Student: What is the target, and where does the antibody sit?

Tutor: It is a SpoVT-AbrB domain-containing protein from Comamonadaceae. The site spans strands, a helical stretch and nearby loops, mixing hydrophobic and charged side chains. All structures and outcomes here are computed, not measured, so real binding may differ.

Student: The target sequence is: MPTVTVSSKFQVVIPQTIREQMAIEPGARFSVVRHGKAIELIPVPTLEELQAELRGIPTDIVDDPERF

The starting Fv, with heavy chain (HC) and light chain (LC), is: VH: QVQLQESGPGLVKPSQTLSLTCSFSGFSFKTGFSLVGWIRQPSGKGLEWLAHIDYTGSATYNPSLKSRLTISKDTSKNQVSLKITSVTAADTAVYFCARIRRIFYVLSSWGQGTLVTVSS VL: DIQMTQSTSSLSASVGDRVTITCRASQSILNDLNWYQQKPGKAVKLLIVWASKLYLGVPSRFSGSGSGTDYTLTISSLQQEDFATYFCQQNYDSAWTFGQGTKLEIK

Folding the sequences together gives this model.
């Protein structure tokens, strides 16, 4: 099972085996979700679907793209 | 207009398998942003989460019940099903399905519930 | 399993009262605490997300606070439609658990 180390700029590299298994390409977009002590990367299908998923969630955390 | 509706047998005999179906609309179950889950409530008692499943079929179960639970999905029909094997009187409850919004893992919309009674 | 305890099972109050309902987790849950409202014959409603965030469409008289193991739901001026049962719920670990509920009744 591959492990990653968070850099001083809080970056991680998705391991090559995972990139190949999920067919992840450069430029792919993910939503980042915390669940307890875990961080989940959820593929973003369309902007319209992302906007629909954010409806009704408090906006002070999730709608500022500069914070991510 | 998010809607969820539970369908179940009403009455089940002890030792049989309880089967429930959730039919839903008004949200996408084709991305990782929504899950569907099951919660139950015995009469006059609290709520107990049972299981949830995402569109890929990845499921999480309440560990105290995991050996008796099976959750499954039919994404094209917007349906999620739950089976509980070897039922007893302790499984008598109102069963709810609910949409889970993954952003905070919250039970954002619930069905009205369906009563299942386990009685000989 | 993380146990969620609502020490008060039933509470009597009058319209206009300020009401506080408490919830305690058996361990720290990093604000992964949600509040729900249940009325007979109606769908359960989500009120509060992540301890203190008000869900869309929920009246501003509802608020949540707390951290660590101790959390509260406050209704600042009770309305007739607020008489219901209130549940806290943790989603910190994979075995989600609810408090047993606090029933808010007309005095």
């Amino acid at each position: 099972m591959p492990t990653v180390t968070v850099s001083s700029k809080f970056q991680v590299v998705i391991p090559q085996t995972i990139r190949e298994q999920m067919a992840i390409e450069p430029g792919a977009r993910f939503s980042v979700v915390r669940h307890g002590k875990a961080i989940e990367l959820i593929p973003v299908p369309t902007l319209e679907e992302l906007q629909a998923e954010l409806r009704g969630i408090p906006t002070d955390i999730v709608d500022d793209p500069e914070r991510f | 207009q998010v809607q969820l509706q539970e369908s179940g047998p009403g009455l089940v005999k002890p030792s049989q398998t309880l089967s429930l179906t959730c039919s839903f609309s008004g949200f996408s179950f084709k991305t990782g942003f929504s899950l569907v889950g099951w919660i139950r409530q015995p009469s006059g008692k609290g709520l107990e989460w049972l299981a949830h499943i995402d569109y890929t079929g990845s499921a999480t179960y309440n560990p105290s019940l995991k050996s008796r639970l099976t959750i499954s999905k039919d994404t094209s029909k917007n349906q999620v099903s739950l089976k509980i094997t070897s039922v007893t009187a302790a499984d008598t409850a109102v069963y709810f399905c609910a949409r889970i919004r993954r952003i905070f893992y919250v039970l954002s919309s619930w069905g009205q519930g369906t009563l299942v009674t386990v009685s000989s | 399993d993380i146990q969620m305890t609502q020490s008060t099972s039933s509470l009597s109050a009058s319209v206009g009262d300020r009401v506080t309902i408490t919830c305690r987790a058996s361990q720290s849950i990093l604000n992964d605490l949600n509040w729900y409202q249940q009325k007979p014959g109606k769908a359960v409603k989500l009120l509060i997300v992540w301890a203190s965030k008000l869900y869309l469409g929920v009246p501003s008289r509802f608020s949540g606070s707390g951290s660590g193991t101790d959390y509260t739901l406050t209704i600042s001026s009770l309305q007739q439609e607020d008489f219901a049962t209130y549940f806290c719920q943790q989603n910190y670990d994979s075995a989600w658990t609810f408090g047993q509920g606090t029933k808010l009744e007309i005095k």

Numbering is sequential along each chain, and residues without a chain label are the target's. Each step is compared with the reference, the best design so far. What does LC N91S do?

Tutor: It ties with the reference and is not kept. LC N91 only grazes H35. Serine makes a backbone hydrogen bond to it, with no evident benefit.

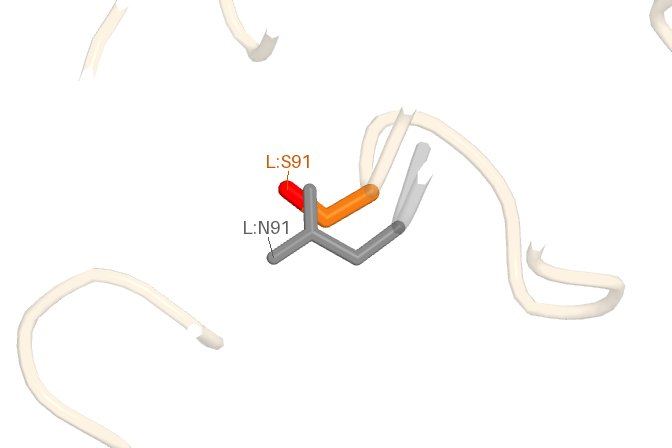
LC N91S, with no target residue near enough to draw; close-ups show old side chains gray, new ones orange and target residues blue. In every panel, a dashed line is a polar contact in that particular model; the text goes by what most predictions agree on, which may be fewer bonds.

Student: What about LC K53W with LC L56F?

Tutor: Predicted binding is about the same, so neither stays. Tryptophan lies against P58 and I61 as lysine does, but gives up the salt bridge to D60. Phenylalanine adds contact with I57, while a backbone hydrogen bond with G56 disappears. The gains and losses may cancel.

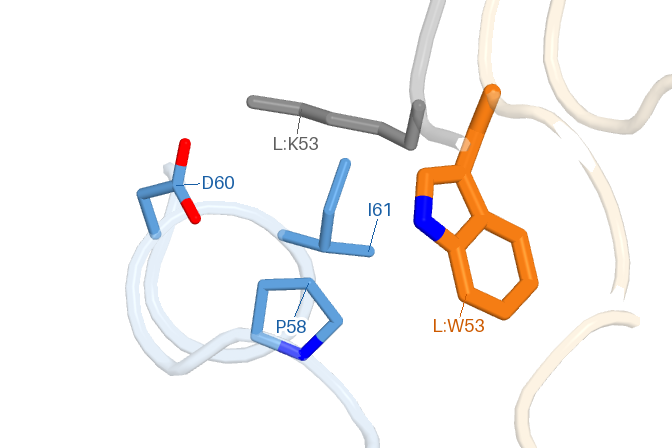
LC K53W beside target P58, D60 and I61.

Student: And HC T31Q with HC F33N?

Tutor: That pair is predicted to bind worse and is dropped. HC T31 just brushes P45 and E49, whereas HC F33 rests on S31, I42, L50 and E53. The variant cannot be placed reliably. Trading that ring for a small polar amide is a plausible cause, though neither replacement is tested alone.

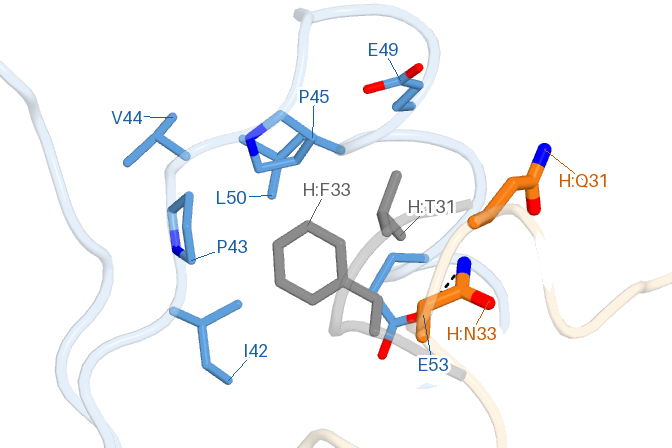
HC F33N and HC T31Q with target I42, P45, E49, L50 and E53.

Student: How do HC I103L and LC L56S fare?

Tutor: They come out level, and the reference stands. HC L103 keeps contact with I57 but loses L54. LC S56 still touches G56, without the backbone hydrogen bond.

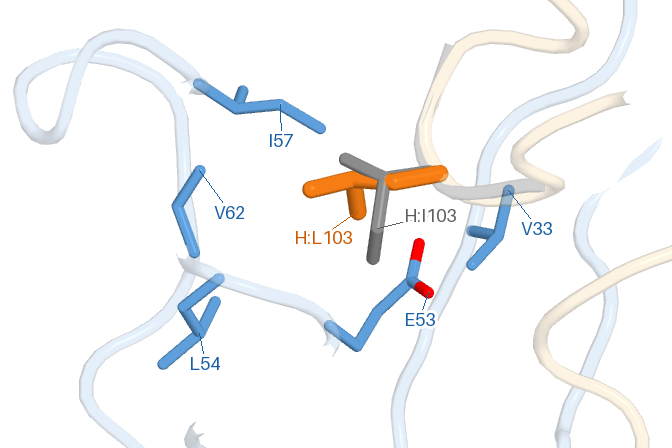
HC I103L among target V33, L54, I57 and V62.

Student: What happens with HC R102A plus LC N91S?

Tutor: It is far superior by the score and becomes the reference. HC R102 forms a salt bridge with E40 and leans on I42; alanine instead makes a backbone hydrogen bond to H35. The antibody shifts, so HC R101 pairs with E53, HC I103 meets F68 and LC N31 gains a backbone hydrogen bond to R67, while HC Y105 leaves E40. LC S91 hardly reaches G36 and is neutral alone, which points to the alanine. Removing a long side chain probably lets the loop settle against the strand.

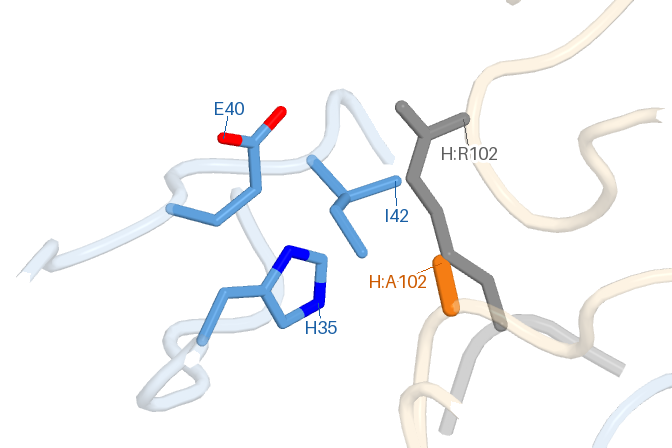
HC R102A with target H35, E40 and I42.

Student: What of HC F104L and LC Y92V?

Tutor: The variant is inferior by the score and is set aside. HC F104 covers I57 and I61, but leucine reaches only I57. LC Y92 lies on G36 and K37, but valine reaches only G36, and the salt bridge from LC D93 to K37 goes. Lost packing at either position could be responsible.

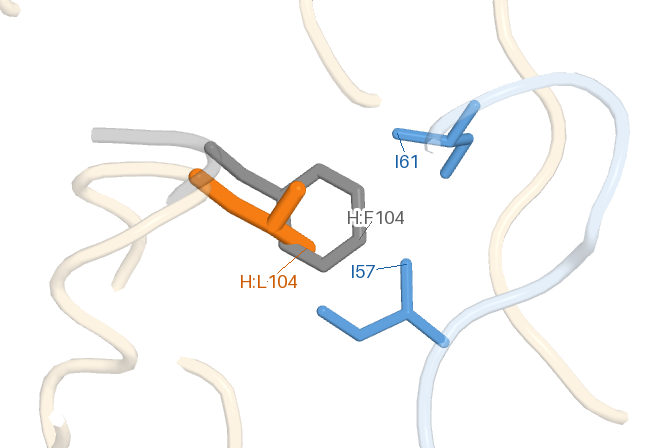
HC F104L beside target I57 and I61.

Student: And HC F33T with LC W50R?

Tutor: It is predicted to bind far worse, so the reference holds. HC F33 sits on I42, L50 and E53, and LC W50 on I61, R67 and F68. No dependable arrangement emerges without them. Both broad rings are gone, and arginine might repel R67, but the effects cannot be separated.

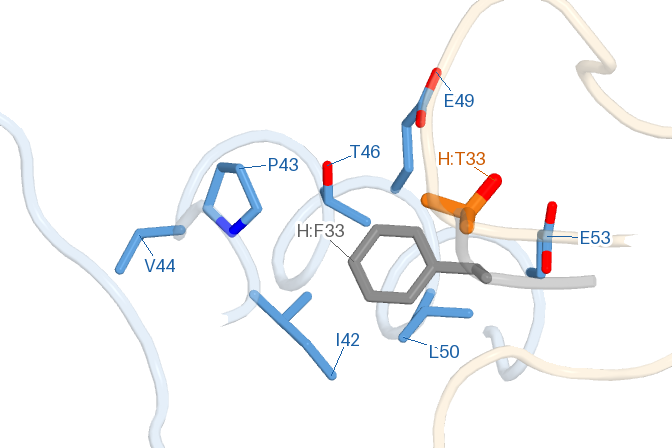
HC F33T amid target I42, V44, E49, L50 and E53.

Student: How about HC G32Y and HC R99Q?

Tutor: By the score, this step is far inferior and is discarded. HC G32 skims I42, while tyrosine reaches P43. Neutral glutamine loses the salt bridge from HC R99 to E53 and finds no lasting partner. The cost may come from the missing charge, from bulk in place of glycine, or both.

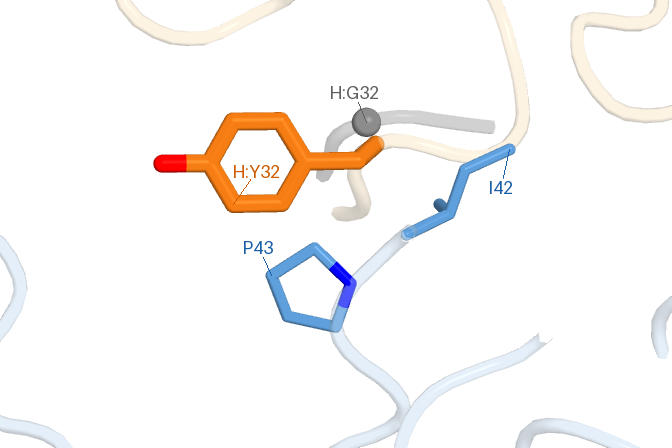
HC G32Y near target I42 and P43.

Student: What do LC L54V and LC L56S give?

Tutor: Together they are predicted to bind better, and both carry forward. LC position 54 stays peripheral, near I61 and now P58. LC L56 only brushes G56 and P58, whereas serine hydrogen-bonds to the G56 backbone. HC F104 also gains L54, and LC Y55 gains I57. A small hydroxyl may suit this exposed backbone, but the earlier pair containing that serine ties, so it cannot take sole credit.

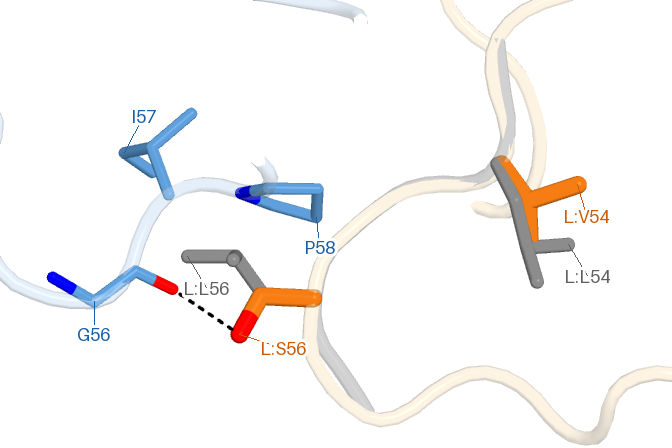
LC L56S and LC L54V with target G56, I57 and P58.

Student: And HC G32R alone?

Tutor: That is far inferior by the score and is not adopted. Glycine scarcely contacts I42, yet with arginine the complex has no trustworthy placement. Taken with the tyrosine variant, this suggests the loop needs glycine's small size or backbone freedom.

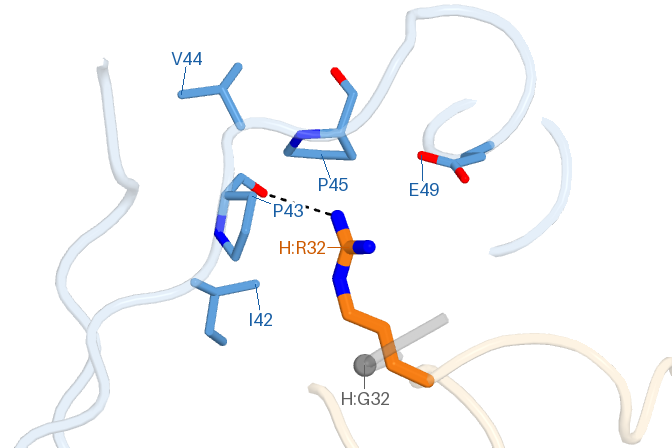
HC G32R with target I42, P43, V44, P45 and E49.

Student: What about HC F104Y with LC S56E?

Tutor: The pair is predicted to bind far worse, and neither is retained. HC F104 nestles among L54, I57, I61 and V62. Tyrosine leaves L54 and V62 and hydrogen-bonds to D60 and the P58 backbone. Glutamate touches G56 but loses serine's hydrogen bond. The antibody shifts, breaking the links from HC A102 to H35 and the HC R101 salt bridge to E53. The new polar bonds apparently do not repay those losses.

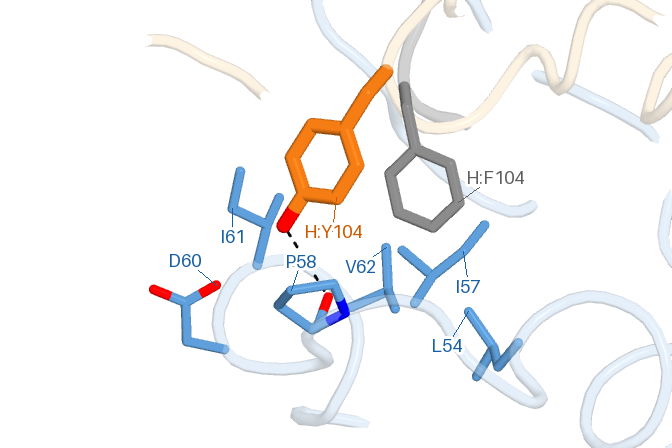
HC F104Y among target L54, I57, P58, D60, I61 and V62.

Student: And HC F104I?

Tutor: This replacement is predicted to bind far better and gives the new reference. Of the ring's hydrophobic partners, isoleucine keeps only I57. However, HC I103 trades F68 for I57, and HC R101 now lies against G56 and hydrogen-bonds to its backbone. A compact, beta-branched side chain may help its neighbors fit, although the contacts do not fully explain so large a gain.

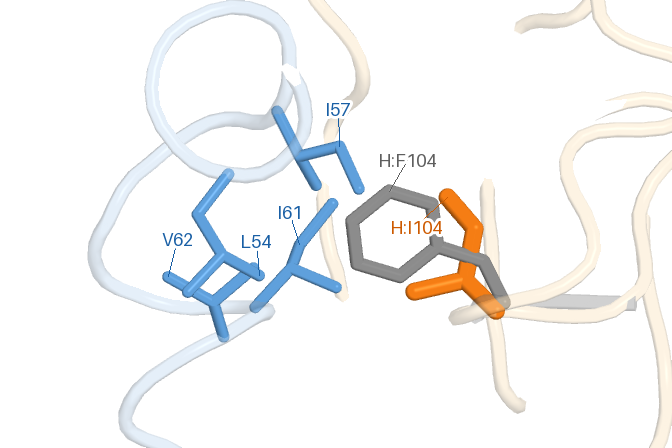
HC F104I among target L54, I57, I61 and V62.

Student: How does HC I104M with LC V49Q compare?

Tutor: It is far inferior by the score, leaving the reference unchanged. HC I104 contacts I57, and LC V49, a framework residue, contacts I61. The variant's position is too uncertain to read. Flexible methionine may fit poorly, or polar glutamine may be unwelcome beside I61.

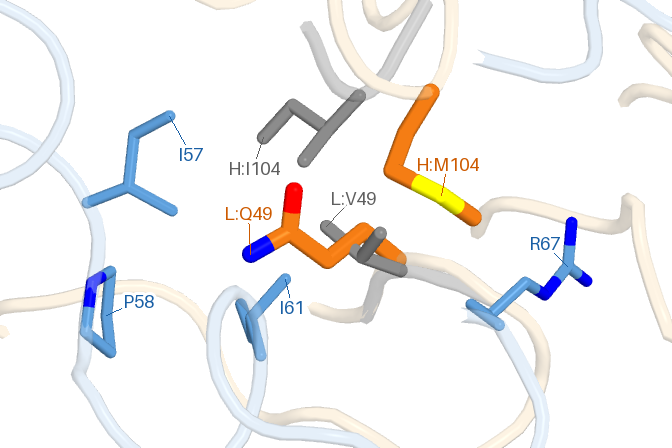
HC I104M and LC V49Q laid onto the reference pose, with target I57, P58, I61 and R67.

Student: What does LC Y92L do?

Tutor: It makes little difference by the score, and tyrosine stays. Leucine preserves the packing against G36 and K37 and the backbone hydrogen bond with K37, so the ring seems dispensable. The LC D93 salt bridge to K37 vanishes at no apparent cost.

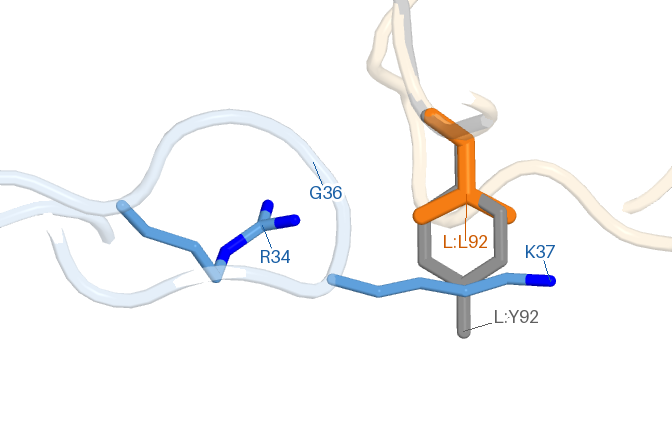
LC Y92L beside target R34, G36 and K37.

Student: And LC L30I with LC Y92D?

Tutor: They are predicted to bind far worse and are left out. LC I30 keeps the backbone hydrogen bond to R67 and adds one to R34, along with packing. Aspartate takes over the K37 salt bridge from LC D93 but no longer covers G36 and K37. Since leucine is tolerated there, lost nonpolar cover may matter, though LC L30I could contribute.

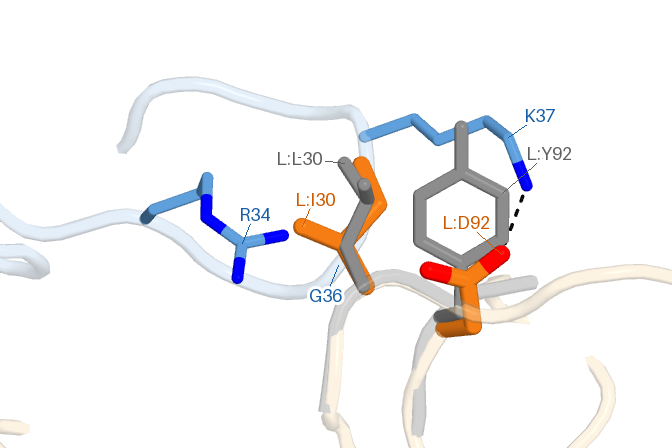
LC Y92D and LC L30I with target R34, G36 and K37.

Student: Which design is best overall?

Tutor: The one carrying HC R102A, HC F104I, LC L54V, LC L56S and LC N91S. It is predicted to bind far better than the start, with a confidently modelled interface.

Its sequence is: VH: QVQLQESGPGLVKPSQTLSLTCSFSGFSFKTGFSLVGWIRQPSGKGLEWLAHIDYTGSATYNPSLKSRLTISKDTSKNQVSLKITSVTAADTAVYFCARIRAIIYVLSSWGQGTLVTVSS VL: DIQMTQSTSSLSASVGDRVTITCRASQSILNDLNWYQQKPGKAVKLLIVWASKVYSGVPSRFSGSGSGTDYTLTISSLQQEDFATYFCQQSYDSAWTFGQGTKLEIK

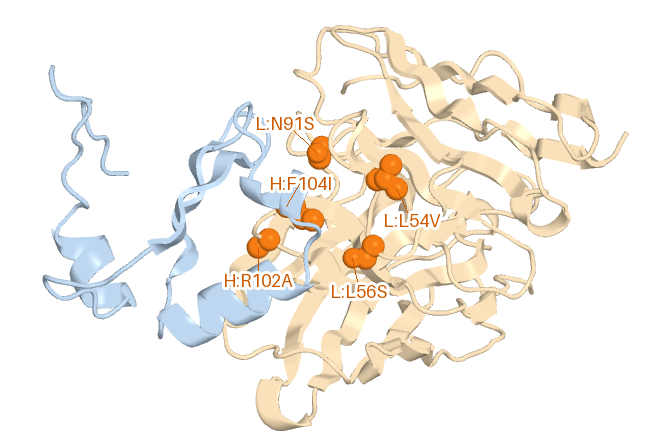
The whole final complex, target pale blue and binder pale orange, with side chains that differ from the start as orange spheres.

Student: So what does this target want from a binder?

Tutor: The predictions favor aromatic rings at HC 33, over I42 and L50, and at LC 50, over I61, R67 and F68. They favor arginines at HC 99 and HC 101 facing E53, a small residue at HC 102 beside H35, and isoleucine at HC 104 against I57. Valine at LC 49, serine at LC 56, and tyrosine or leucine at LC 92 also fit, although many of these preferences rest on paired replacements or contacts alone.

They argue against bulk at HC 32 and, less certainly, against polar groups at HC 33, HC 104 or LC 49 and acidic side chains at LC 56 or LC 92.